# Side-chain replacements in a minibinder against urease subunit beta

The target is urease subunit beta from Nocardia, possibly a single domain of it.

Target sequence: MIPGEYRLSDEPLPGGDRGAHVSVVMVNTGDRPIQVGSHLHLPEANAALEFDRAATEGCHLDIPAGTSIRFEPGVSRTVACARFGGRR

Starting binder: GKSPEEKLRELMEEFLKEDGKEVLGREPSEEEREIFFDKFLNALDDALAKDPQIEYDKGKEIFLKILQ

This is the structural model for those sequences.
């Protein structure tokens, strides 16, 4: 069975809270790499990683479970965030 | 090969088999397994942020605390 339409059907779910998915820009302002795991609560991320922490309250990275994002020194990335537990 | 998620789910199942079902006092439901998995990954990523290496016994300790 091919779930091949899932990429073409990445439409928002009906009736959902439109604020559940947020994107933020993160900047590693430190001099060492920062690794952020898929389920770290984002306001608790390494202080050298600069971003709108208030916007990420109750959220983790929206990346496959058990993976991570590595931010090299000086790197800026836009990341998608998802709420803990809210998808059940 | 197995995805990181699949490996971590298998690890959780091993912890359940070894000690977790006894700690919980019953067989967890499928819904409970998803809740425990999310909490386990959150606790693991918190711990990894502070210490980049987590050995098997430490990982099990983290998981068993989720059940309590």
């Amino acid at each position: 069975m091919i779930p091949g339409e899932y990429r073409l059907s990445d439409e928002p779910l009906p009736g959902g809270d439109r604020g559940a998915h947020v994107s933020v820009v993160m900047v590693n302002t430190g001099d060492r790499p920062i690794q952020v795991g898929s389920h770290l609560h984002l306001p608790e991320a390494n202080a050298a990683l600069e971003f709108d922490r208030a916007a990420t309250e109750g959220c983790h990275l929206d990346i496959p479970a058990g993976t991570s994002i590595r931010f090299e020194p000086g790197v800026s990335r836009t990341v998608a965030c998802a709420r803990f537990g809210g998808r059940r | 090969g197995k995805s990181p998620e699949e490996k971590l789910r298998e690890l959780m199942e091993e912890f359940l088999k070894e000690d977790g079902k006894e700690v919980l006092g019953r067989e967890p439901s499928e819904e409970e397994r998803e809740i425990f998995f999310d909490k386990f990954l959150n606790a693991l990523d918190d711990a990894l942020a502070k210490d980049p290496q987590i050995e098997y016994d430490k990982g099990k300790e983290i998981f068993l605390k989720i059940l309590q």

All structures and outcomes here come from computational prediction, and none is measured in an assay.

## Step 1. D46R

The binder with D46R is predicted to be a much stronger hit than the starting design. Asp46, in the binder's second helix, places a negative charge close to target Glu44. Arginine forms a salt bridge with that glutamate, and the pose shifts. Turning repulsion into attraction probably explains the gain, and D46R is carried forward.

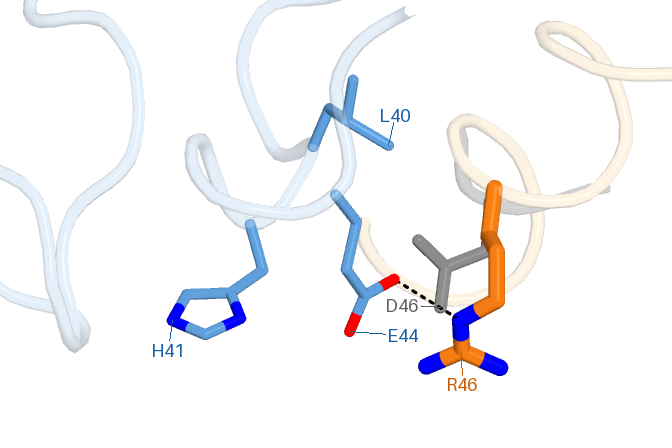
D46R beside target Leu40, His41 and Glu44, with the old side chain in gray, the new one in orange and target residues in blue. Here and below, any dashes link polar atoms that lie close in one sampled model; the description keeps to bonds found in a majority of the models.

## Step 2. E5L

With E5L, predicted binding deteriorates sharply relative to the best design so far. Glu5, in the binder's first helix, rests against target Ala65, and their backbones share a hydrogen bond. The leucine variant has no reliable pose. Leucine offers the same backbone groups, so the loss presumably stems from the side chain. Glu5 stays.

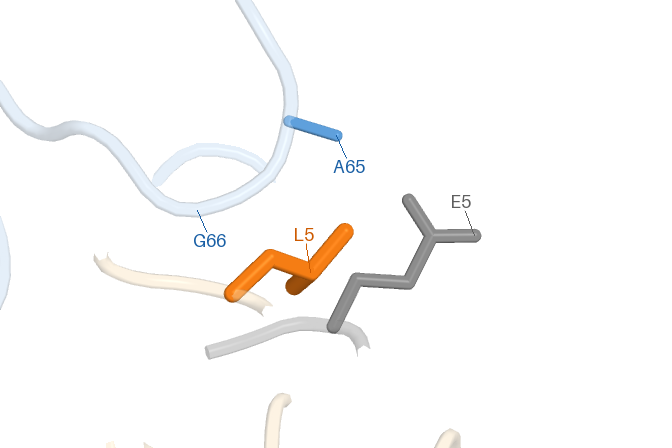
E5L with target Ala65 and Gly66.

## Step 3. E5K

Assuming the binder acquires E5K, the complex is expected to be far less stable. Lysine keeps a long, polar side chain beside target Ala65 but reverses the charge, and the binder cannot be placed with confidence. Polarity alone therefore seems insufficient here, and the replacement is dropped.

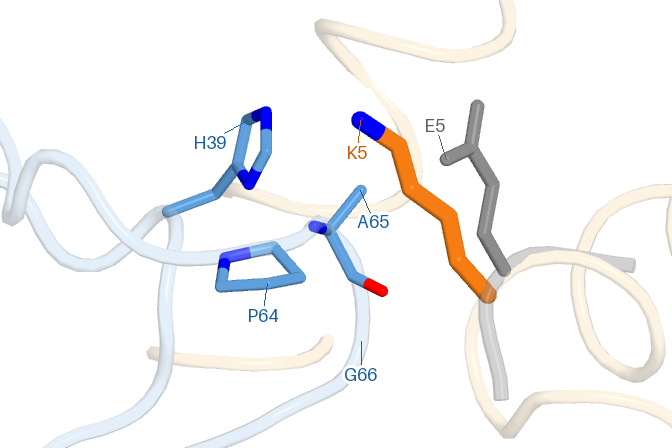
E5K laid onto the earlier design's pose, with target His39, Pro64, Ala65 and Gly66.

## Step 4. L41F

Following L41F, the binder is predicted to bind much more weakly. Leu41, in its second helix, lies against target His39 and Ala65, whereas phenylalanine yields no dependable complex. The ring is also hydrophobic, but may be too large and rigid for the space between these loop residues. Leu41 is retained.

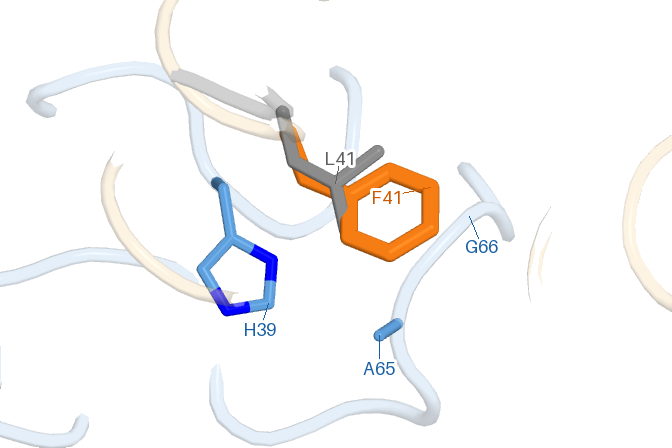
L41F with target His39, Ala65 and Gly66.

## Step 5. F37H

If F37H is applied, predicted binding goes down steeply. Phe37, in the binder's second helix, only grazes target Ala65. Histidine makes no persistent target contact, and the binder adopts a different pose. So slight a contact hardly explains the loss; phenylalanine may instead support the binder's own fold. It is kept.

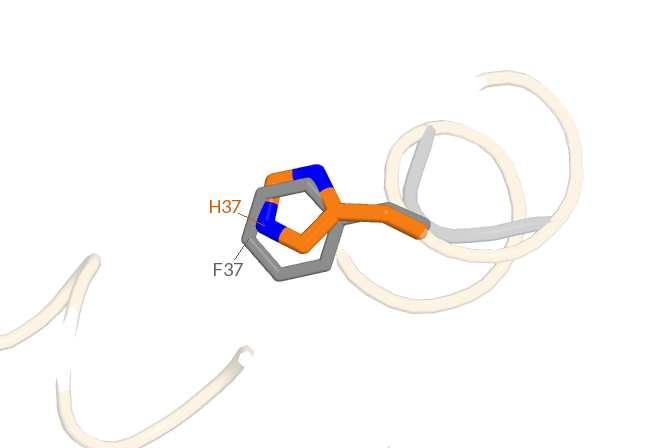
F37H with the old binder laid onto the new pose and no target residue near enough to be drawn.

## Step 6. L8K

With L8K in place, the binder is predicted to underperform the best design so far by a wide margin. Leu8, in the first helix, just brushes target Gly66. Lysine packs against that glycine and hydrogen-bonds to its backbone, with a shift in pose. The added contact does not account for the result, which may reflect lost hydrophobic packing within the binder. L8K is discarded.

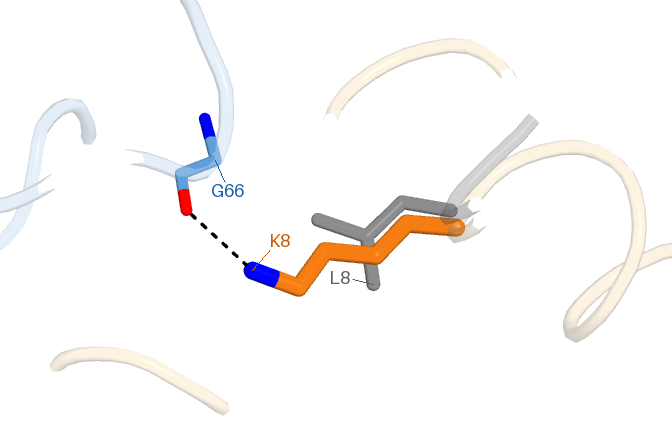
L8K with target Gly66.

## Step 7. N42D

The binder with N42D is a much weaker predicted hit. Asn42, in its second helix, hydrogen-bonds to the backbone of target His39 and packs against target Phe84. With aspartate, the pose becomes uncertain. The two side chains are similar in size, which suggests that the amide's ability to donate a hydrogen bond, or its neutrality, matters. Asn42 stays.

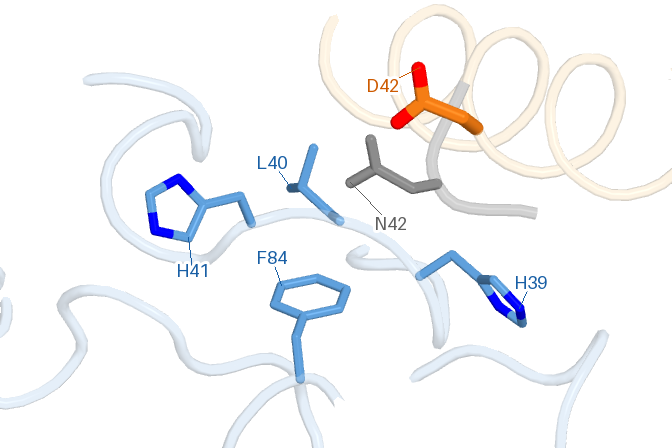
N42D with target His39, Leu40, His41 and Phe84.

## Step 8. L8T

With L8T, modelled binding falls far below that of the best design so far. Where binder Leu8 lightly touches target Gly66, threonine leaves no trustworthy pose to examine. It is smaller, more polar and less suited to a helix. As with lysine, the cost may lie in giving up leucine's hydrophobic packing, and leucine remains.

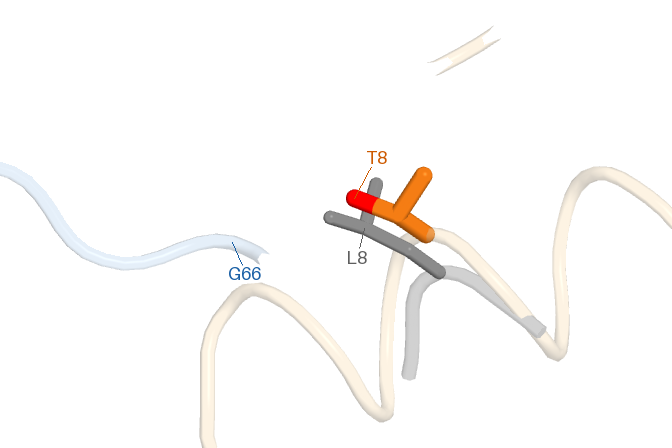
L8T laid onto the earlier design's pose, with target Gly66.

## Step 9. R46K

Assuming the binder acquires R46K, the complex is predicted to be more stable. Lysine preserves the salt bridge that binder Arg46 makes with target Glu44. Its smaller charged group may fit more easily, although the contacts do not distinguish the two. R46K is carried forward.

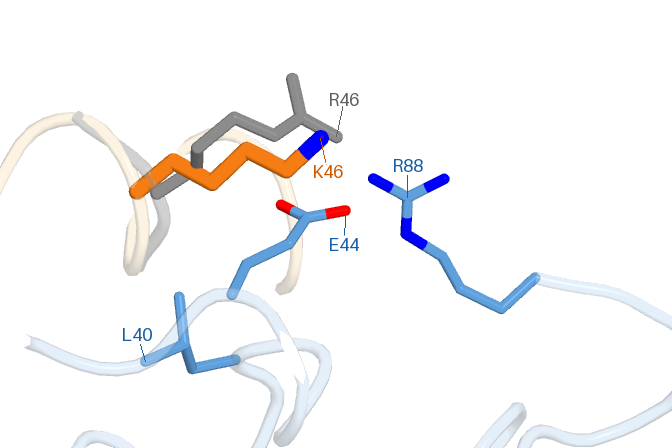
R46K with target Leu40, Glu44 and Arg88.

## Step 10. D38E

Following D38E, the binder is expected to bind more strongly. Asp38, in the second helix, forms a salt bridge with target Arg88 in the starting design, but by this stage hydrogen-bonds to the backbone of target Gly85. Glutamate keeps the bond to Gly85 and also packs against target Phe84 as the pose shifts. Its extra methylene plausibly supplies the reach for both. D38E joins Lys46 in the best design so far.

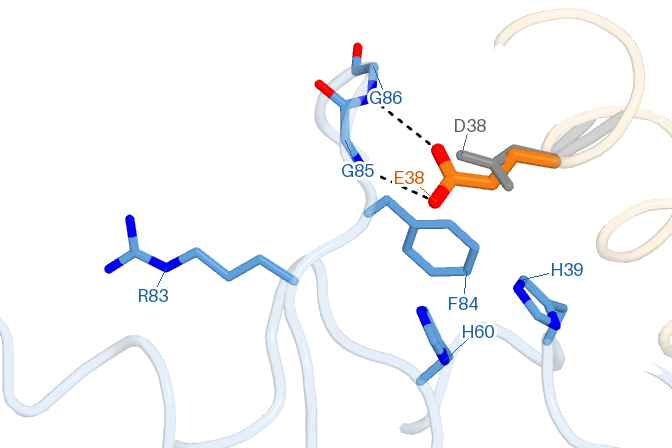
D38E with target His39, His60, Arg83, Phe84, Gly85 and Gly86.

## Step 11. A43D

If A43D is applied, computed binding goes down. Neither alanine nor aspartate at this position in the binder's second helix makes lasting contact with the target, so the contacts offer no explanation. Aspartate favors helices less than alanine and could unsettle the neighboring interface residues. Ala43 is kept.

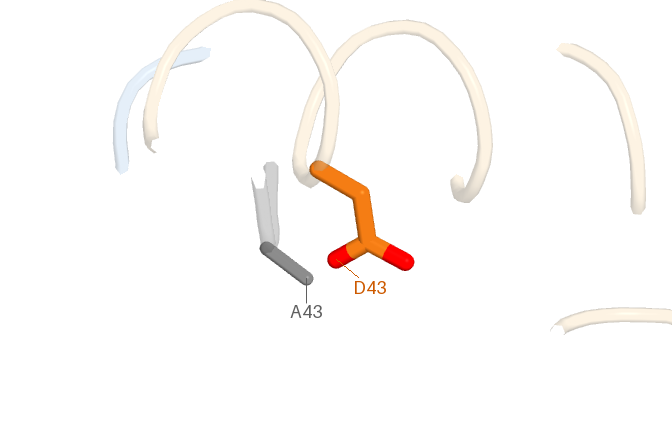
A43D, with no target residue near enough to be drawn.

## Step 12. D45E

With D45E in place, the binder is predicted to fall well short of the best design so far. Asp45, in the second helix, packs against target Gly37, His39 and Leu40 and hydrogen-bonds to the backbone of target Ser38 and His39. Glutamate keeps the packing and the Ser38 bond but loses the bond to His39. Binder Pro4 also loses contact with target Thr67, and binder Lys46 loses its salt bridge to target Glu44. The longer side chain seems to disturb the fit beyond its own site, and it is not adopted.

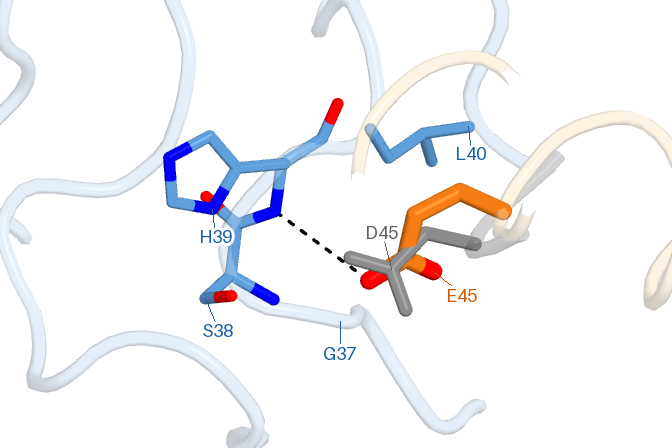
D45E with target Gly37, Ser38, His39 and Leu40.

## Step 13. E5M

The binder with E5M is predicted to be a far weaker hit. Methionine is unbranched and close to glutamate in length, yet no convincing pose replaces the one in which binder Glu5 meets target Ala65. Leucine, lysine and methionine all remove the negative charge, which may be the common cause, though no salt bridge is seen to support this. Glu5 is retained.

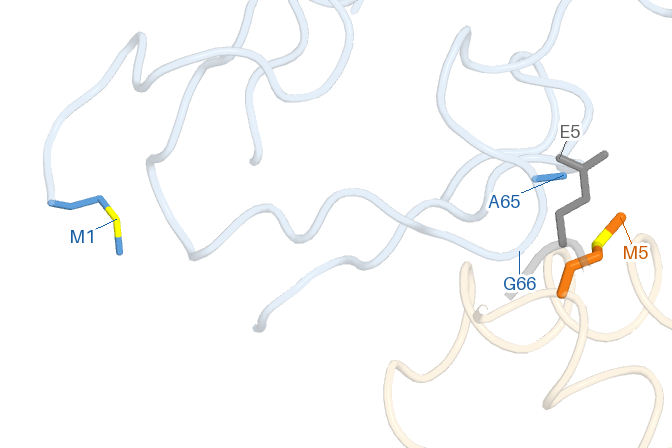
E5M with target Met1, Ala65 and Gly66.

## Step 14. E38H

With E38H, predicted binding deteriorates greatly. Binder Glu38 contacts target Phe84 and the backbone of target Gly85, while the histidine variant has no well-defined pose. Both aspartate and glutamate make the Gly85 bond, so a carboxylate probably suits this loop better than a largely neutral ring. Glu38 stays.

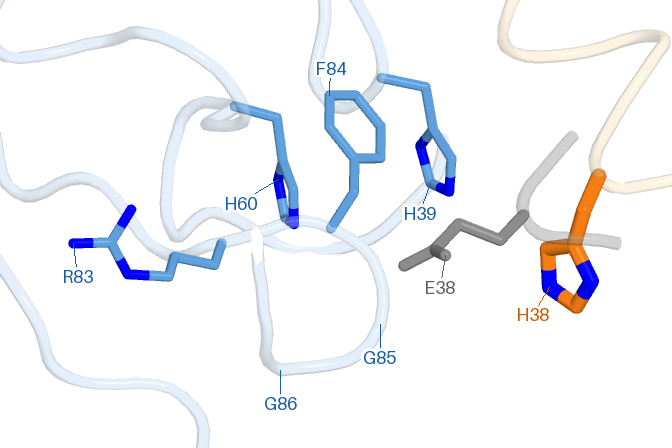
E38H with target His39, His60, Arg83, Phe84, Gly85 and Gly86.

## Step 15. D45S

Assuming the binder acquires D45S, the modelled complex is much less stable. Like Asp45, serine packs against target Gly37, His39 and Leu40, but its hydrogen bonds go to the backbone of His39 and Leu40 instead of Ser38 and His39. Together with D45E, this suggests that the loop needs both the charge and the length of aspartate, which is kept.

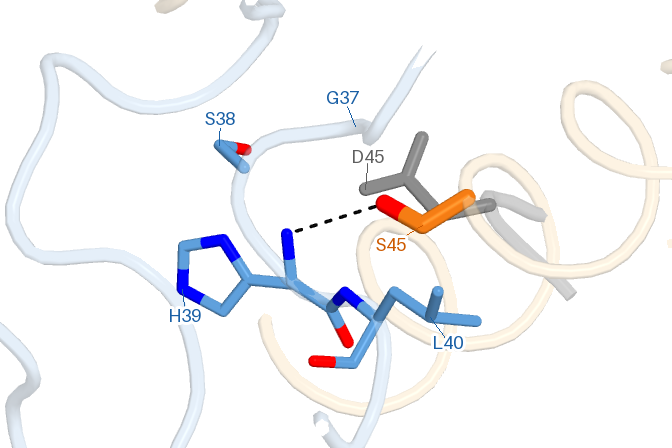
D45S with target Gly37, Ser38, His39 and Leu40.

## Step 16. L41Y

Following L41Y, the binder is predicted to bind far more weakly. The packing of binder Leu41 against target His39 and Ala65 gives way to an uncertain pose, as it does with phenylalanine. Both results point to limited room for an aromatic ring, and the replacement is dropped.

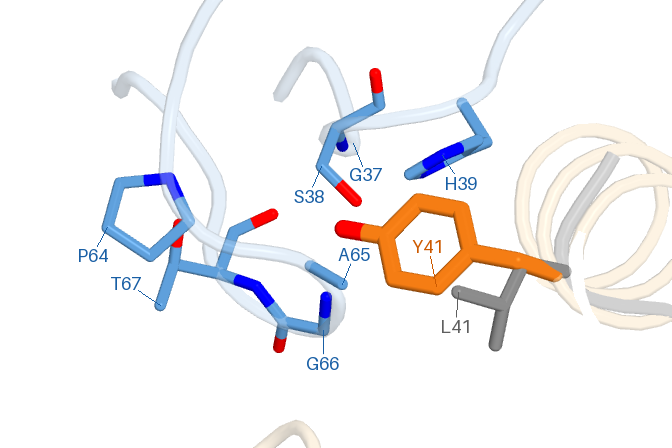
L41Y laid onto the earlier design's pose, with target Gly37, Ser38, His39, Pro64, Ala65, Gly66 and Thr67.

## Step 17. D45T

If D45T is applied, expected binding drops sharply. Binder Asp45 engages the backbone of target Ser38 and His39, but with threonine no credible pose emerges. Like serine, threonine lacks the carboxylate, and its branching may further hinder a close fit. Asp45 remains.

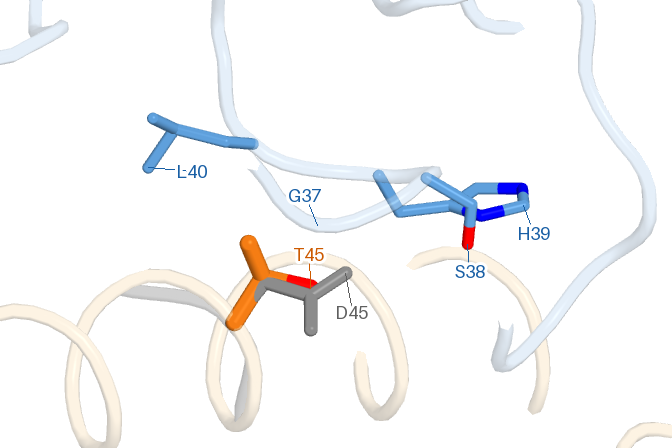
D45T laid onto the earlier design's pose, with target Gly37, Ser38, His39 and Leu40.

## The final design

The best design overall comes from step 10 and differs from the start by D38E and D46K. It is predicted to bind far better than the starting design, and its interface is modelled with confidence.

Final binder: GKSPEEKLRELMEEFLKEDGKEVLGREPSEEEREIFFEKFLNALDKALAKDPQIEYDKGKEIFLKILQ

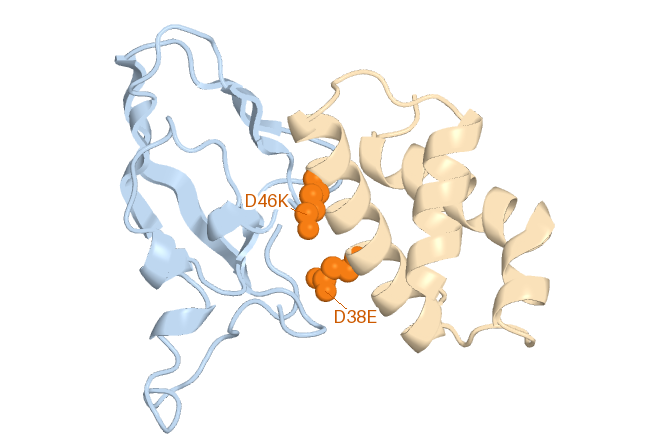
The final complex, with the target in pale blue, the binder in pale orange and the side chains that differ from the start as orange spheres.

## What the predictions favor

The binder's second helix carries most of the interface. The predictions favor a positive charge at position 46 opposite target Glu44, with lysine ahead of arginine. They favor aspartate at 45 and asparagine at 42 to hydrogen-bond with the target backbone around His39, leucine at 41 against target His39 and Ala65, and glutamate at 38 to reach target Phe84 and Gly85. On the first helix, Glu5 is preferred beside target Ala65, while Pro4, which is never varied, rests on target Gly66 and Thr67.

The predictions disfavor aspartate at binder positions 42, 43 and 46, aromatic rings at 41, histidine at 38, a longer acid or a small hydroxyl side chain at 45, and loss of the acid at 5. They also argue against polar replacements for binder Leu8 and Phe37, which hardly contact the target but may hold the binder in shape.